The binder covers a mostly helical face of an actinomycete core-binding (CB) domain-containing protein, where hydrophobic side chains lie among arginines and a loop carries neighbouring acidic residues. Every structure and binding effect here is computed and, however plausible, remains an unmeasured prediction.

Target: MTYLATILQSFFTDYVHTQRSLSANTIASYRDTWRIFIKHLTTLNRVCADELRLDHLDRATVTGFLAYLRDVRANTAATRNHRLTAIRSLLAYALPDHPEYAETIRQILSIRPSKTATPTLAYLSEEGTDAGLGDI

Starting binder, a 72-residue helical miniprotein: DDDDDDDEEEKKRRIRKDLFDLFTIIFIESARRRDKKESLRRARAFAKTFLRNGGDEDDAEEFIRKVEAAIA

Backbone model:
Amino acid sequence: MTYLATILQSFFTDYVHTQRSLSANTIASYRDTWRIFIKHLTTLNRVCADELRLDHLDRATVTGFLAYLRDVRANTAATRNHRLTAIRSLLAYALPDHPEYAETIRQILSIRPSKTATPTLAYLSEEGTDAGLGDI
Amino acid sequence: DDDDDDDEEEKKRRIRKDLFDLFTIIFIESARRRDKKESLRRARAFAKTFLRNGGDEDDAEEFIRKVEAAIA
């Protein structure tokens, strides 16, 4: 039995030490994603946020959250992909210490990102360079 | 790169604030839906878990103080 809040606590304290390349803005965005997702989970499961457990997460729940972000919050595909990354990052972090949830985590990690608009790379290719700018 | 230590300390400070802001919101919303005494009891139980997992006592005390103030 593993409370989600405990994992979130260790994720944010530990993740800082291991991912020095992440910007503070990215980390704040992860916090915002988990705030929204926690509210979604409490509504769905009819429990208080401090009672949420890893058992409450599965592929269908995360897929439903992505649909909620699309249909209710009108998030773009890029924003929804970022929020999926925040969820995936926590679960990947949790996996070594929680092997009893490995199947559930694997199923969630298999969710593919939504396709985004064609990047600026297509524009650069029309201008005749294979120099390949990866900023888009 | 010479600024990385100052940036890393500022980044750690922001992350700590973000973490406690997240959990403060979690327990304030719970308190508005249940008895204030019960919500505070659960927030203290969460803080005990934080301490048991090696968390800093000053952080846990700050968290409880914020939850108490927001519920009042």

Each trial makes replacements in the parent, the best binder so far.

## Trial 1: position 42

Binder R42, on helix 2, forms a salt bridge with target E51. Does R42->M strengthen binding?

Prediction: No, binding gets weaker, and the parent stays. No reliable pose emerges, plausibly because uncharged methionine cannot keep the salt bridge.

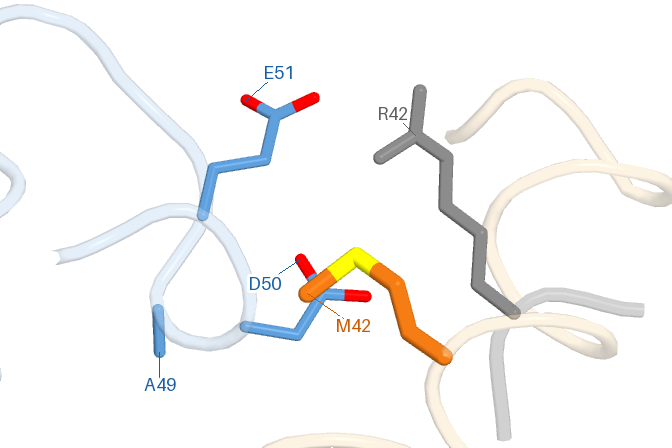
R42->M laid onto the parent's pose, with the old side chain gray, the new one orange and target A49, D50 and E51 blue. The close-ups each come from a single predicted structure, whose polar contacts are dashed; the discussion ignores those that don't recur across predictions.

## Trial 2: position 29

Binder E29, on helix 1, pairs with target K39. Is the E29->D variant predicted to be the better binder?

Prediction: Yes, and it becomes the parent. The shorter aspartate makes no lasting target contact in this model, so the contacts leave the gain unexplained.

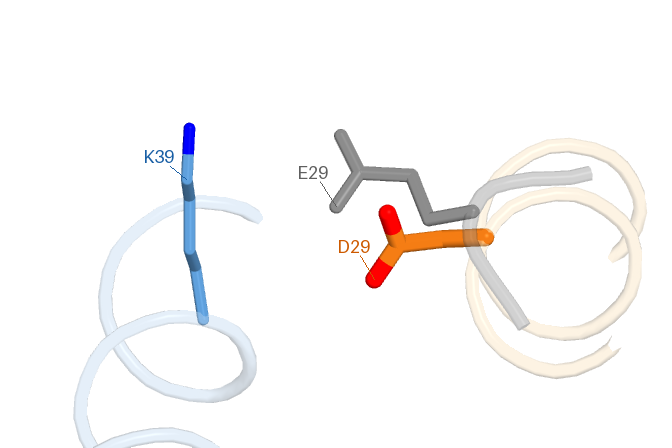
E29->D beside target K39.

## Trial 3: positions 11, 12 and 50

Binder K11 hydrogen-bonds to the target's L22 backbone and rests on its S23. Binder K12 lies against target H17, and F50 grazes target Q9. Do K11->W, K12->T and F50->L damage binding?

Prediction: They do; binding suffers greatly, and the parent stays. The pose is uncertain. Tryptophan may suit the polar backbone site poorly, but no replacement is isolated.

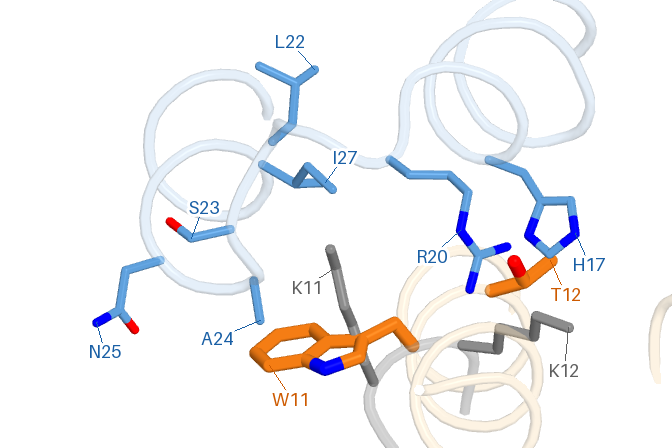
K11->W and K12->T laid onto the parent's pose, near target H17, R20, L22 and S23.

## Trial 4: position 12

Binder K12 leans on target H17. Does the K12->R variant lose affinity?

Prediction: No, affinity is about preserved, and the parent stays. The arginine sits near the like charge of target R20, apparently at little net cost.

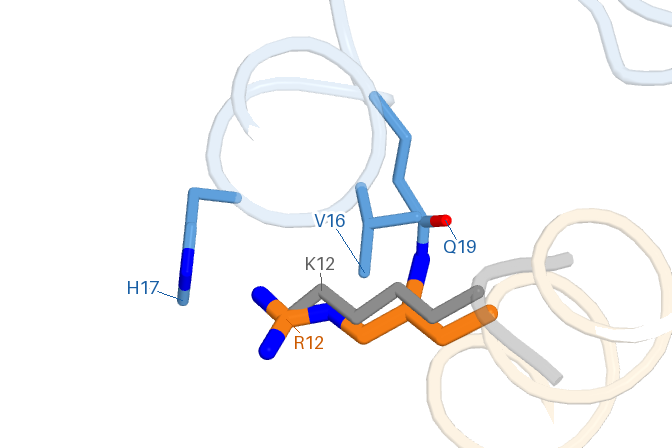
K12->R near target V16, H17 and Q19.

## Trial 5: positions 27, 46 and 50

Binder F27 lies against target D50, while F46 rests on target Q9 and F50 just reaches it. What consequence do F27->M, F46->L and F50->Y have?

Prediction: Binding becomes weaker, so the parent stays. The variant cannot be placed confidently. Losing aromatic surface at 27 and 46 may loosen the packing, though the tyrosine could also be responsible.

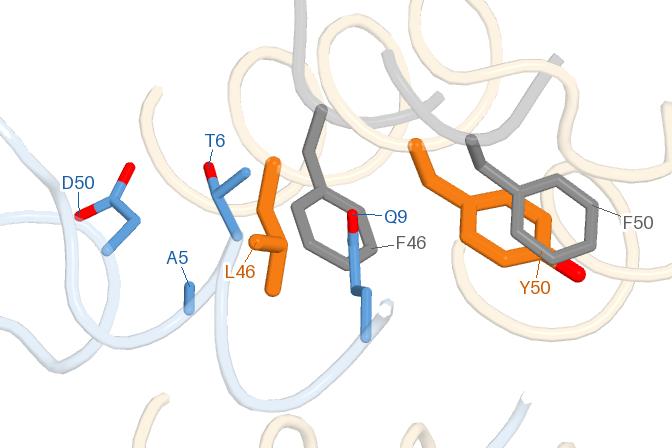
F46->L and F50->Y near target A5, T6, Q9 and D50.

## Trial 6: position 18

Binder D18 forms a salt bridge with target R31. Does D18->I improve binding?

Prediction: No, it is roughly neutral, and the parent stays. Isoleucine nestles against target A28 and R31, and binder S30 gains contact with target D50. Packing seems to compensate for the lost charge pair.

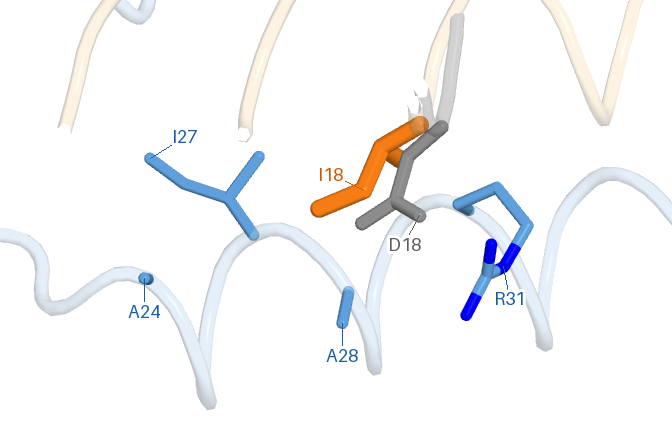
D18->I among target A24, I27, A28 and R31.

## Trial 7: positions 3, 11, 12 and 18

Binder D3 has no regular target partner. Binder K11 contacts target L22 and S23, while K12 and D18 meet target H17 and R31, respectively. Do D3->L, K11->R, K12->R and D18->I strengthen binding?

Prediction: Yes, and all four enter the parent. Binder R11 hydrogen-bonds to the backbone of target V16 and Q19 and rests on target R20. Binder I18 fits against target I27, A28 and R31, R12 brushes target H17, and L3 stays unengaged. The replacements at 12 and 18 are neutral alone, so arginine's capacity for multiple hydrogen bonds at 11 is an attractive but unproven explanation.

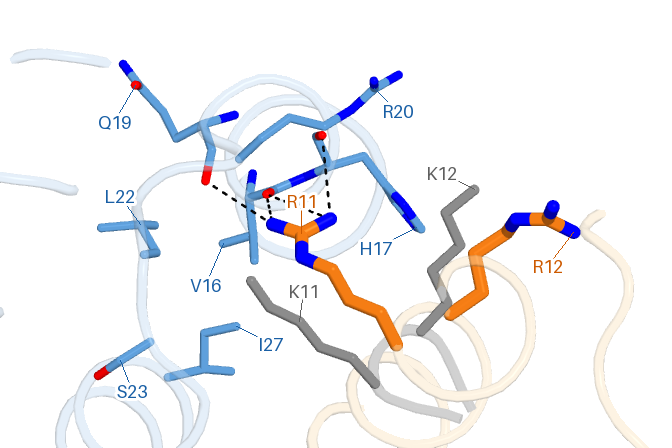
K11->R and K12->R near target V16, H17, Q19 and R20.

## Trial 8: position 34

Binder R34 forms salt bridges with target D50 and E51. Is R34->V predicted to give the better binder?

Prediction: No, a worse one, and the parent stays. Valine only skims target C48, and binder L22 loses contact with target L8. The missing salt bridges probably matter in this parent.

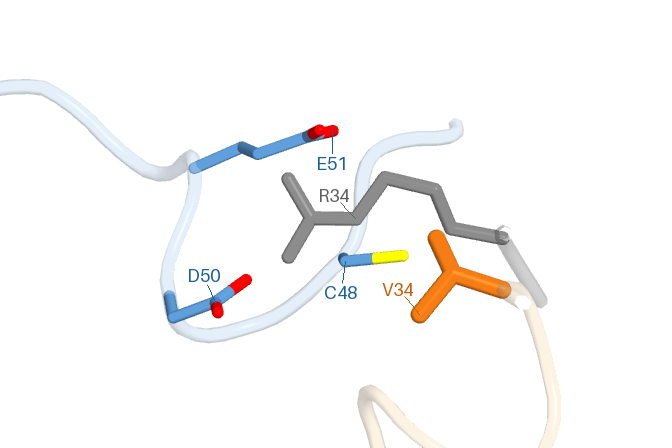
R34->V beside target C48, D50 and E51.

## Trial 9: positions 30, 34 and 53

Binder S30 hydrogen-bonds to target D50, R34 pairs with target D50 and E51, and N53 has no consistent target contact. Do S30->V, R34->V and N53->K damage binding?

Prediction: They don't; binding improves greatly, and this becomes the parent. Binder V30 packs against target D50, while V34 and K53 lightly touch target C48 and Q9, respectively. Binder L22 gains target R31, and binder R14 loses its packing on target A24. Since R34->V alone is unfavorable, the gain presumably needs one or both companions, perhaps through closer packing along the acidic loop.

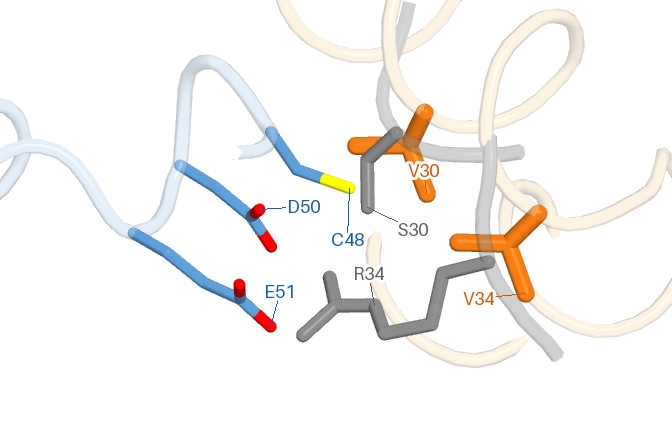
R34->V and S30->V beside target C48, D50 and E51.

## Trial 10: positions 4, 14, 29 and 62

Binder D29 now rests on target A49 and hydrogen-bonds to its backbone. Binder R14 grazes target A24, while D4 and E62 lack stable target contacts. Does a variant with D4->E, R14->K, D29->E and E62->A lose affinity?

Prediction: Yes, a great deal, and the parent stays. Binder E29 only brushes target T42 and A49, binder R33 loses its hydrogen bond to target T42, and the other new residues hold nothing on the target. Disruption around A49 is a plausible contributor.

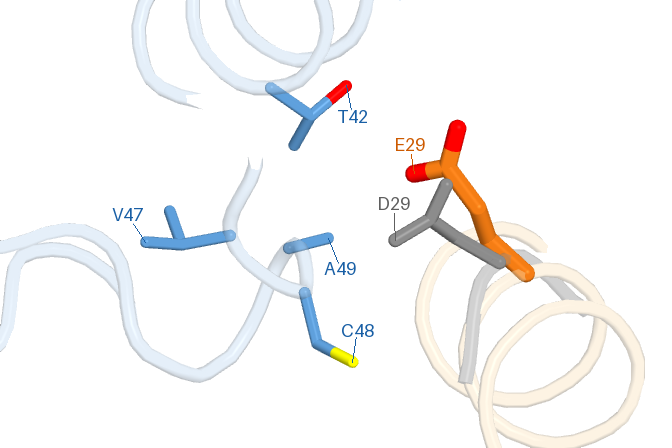
D29->E near target T42, V47, C48 and A49.

## Trial 11: positions 15, 27, 29 and 33

Binder I15 sits among target F12, V16, H17 and I27, and F27 skims target D50. Binder D29 holds the target's A49 backbone, while R33 hydrogen-bonds to target T42 and lies against target C48. What follows from I15->Y, F27->W, D29->E and R33->K?

Prediction: Binding becomes much weaker, and the parent stays. No dependable pose appears. Tyrosine may crowd the hydrophobic patch, but any replacement could contribute.

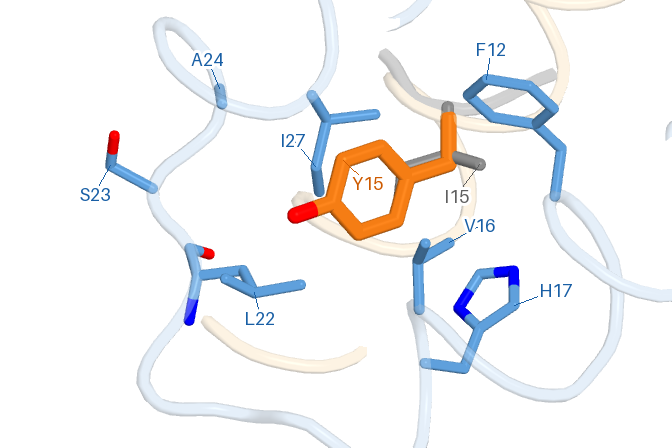
I15->Y laid onto the parent's pose, among target F12, V16, H17 and I27.

## Trial 12: positions 8, 12, 42 and 46

Binder E8 pairs with target R20, and R42 with target D50 and E51. Binder R12 and F46 rest on target H17 and Q9, respectively. Do E8->S, R12->E, R42->Q and F46->M improve binding?

Prediction: No, they make it far worse, and the parent stays. The pose is unresolved. Removing charge pairs at both ends of the interface is a likely cause, consistent with trial 1.

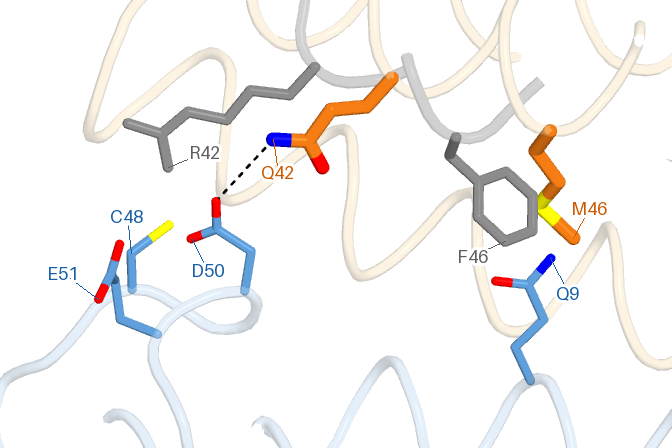
R42->Q and F46->M near target Q9, C48, D50 and E51.

## Trial 13: position 25

Binder I25 lies against target R35. Does I25->H strengthen binding?

Prediction: Yes, and the variant becomes the parent. Histidine keeps that contact, and binder R14, V30 and T49 gain packing on target A24, C48 and Q9, respectively. A flat, polar ring may suit the arginine better and let the binder settle more closely.

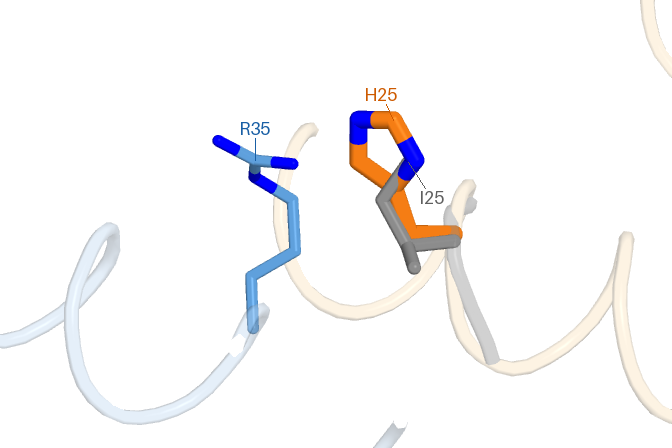
I25->H against target R35.

## Trial 14: positions 15, 18, 25 and 29

Binder I15 touches target V16, H17 and I27, and I18 touches target F12, I27, A28 and R31. Binder H25 rests on target R35, and D29 holds target A49. Are I15->W, I18->L, H25->N and D29->E predicted to give a better binder?

Prediction: No, a far worse one, and the parent stays. Without a trustworthy pose, crowding by tryptophan is only one possible cause.

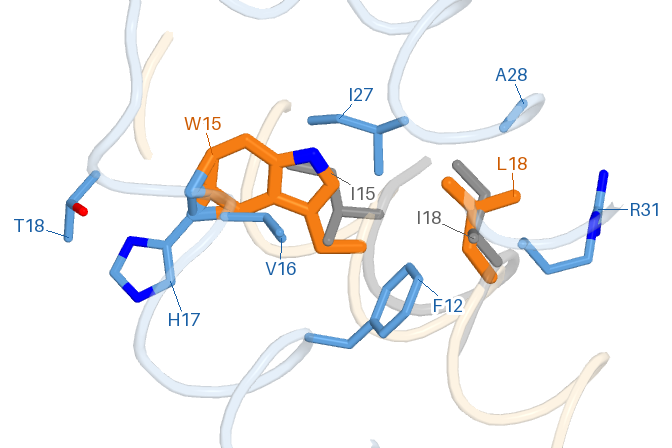
I15->W and I18->L near target F12, V16, I27 and R31.

## Trial 15: positions 1, 21 and 29

Binder D1 has no settled target contact, D21 pairs with target R31, and D29 bonds to the target's A49 backbone. Do D1->N, D21->R and D29->E damage binding?

Prediction: They do, severely, and the parent stays. No convincing pose forms. Arginine at 21 could turn attraction to target R31 into repulsion, though it is not tested alone.

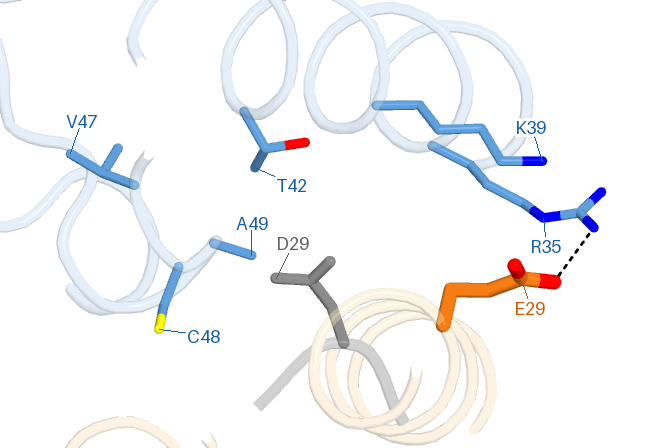
D29->E near target R35, K39, T42 and A49.

## Trial 16: position 29

Binder D29 packs against target A49 and accepts its backbone hydrogen bond. Does D29->E alone lose affinity?

Prediction: Yes, affinity is lost, and the parent stays. Glutamate still touches A49 but lacks the hydrogen bond. Binder V30 loses target C48, while binder L19 gains target Q9. The longer side chain probably fits less well here, agreeing with trial 2 and perhaps explaining part of the larger losses in trials 10, 11, 14 and 15.

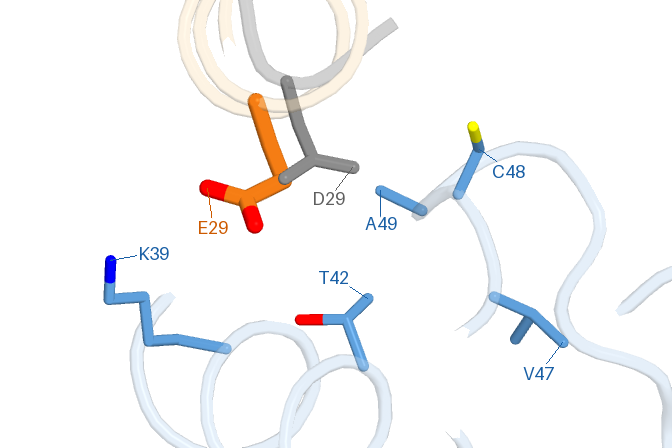
D29->E near target K39, T42, C48 and A49.

## What the target wants

The best design comes from trial 13. It carries D3->L, K11->R, K12->R, D18->I, I25->H, E29->D, S30->V, R34->V and N53->K, has a confidently modelled interface, and is predicted to bind far better than the start.

Final binder: DDLDDDDEEERRRRIRKILFDLFTHIFIDVARRVDKKESLRRARAFAKTFLRKGGDEDDAEEFIRKVEAAIA

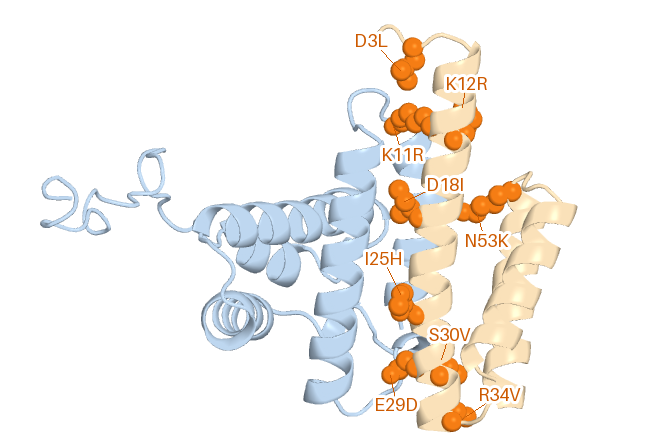
The final complex, with the target pale blue, the binder pale orange and side chains that differ from the start as orange spheres.

The predictions favor a hydrophobic stripe on binder helix 1, where I15, I18, L19, L22, F23 and I26 cover a target surface including L8, F12, V16, I27 and I38. Around it, binder E8, D21, R42 and K53 pair with target R20, R31, D50/E51 and D14, respectively, while binder R11 bonds to target backbone and F46 covers target Q9.

Single replacements give the clearest support to a short acid at binder position 29, histidine over isoleucine at 25, and a retained positive charge at 42. Valine at 34 is favored only alongside V30 and K53. The predictions argue against glutamate at 29 and, more tentatively because these come only in combinations, against large aromatics at 11 or 15, a positive charge at 21, and loss of the ring at 46.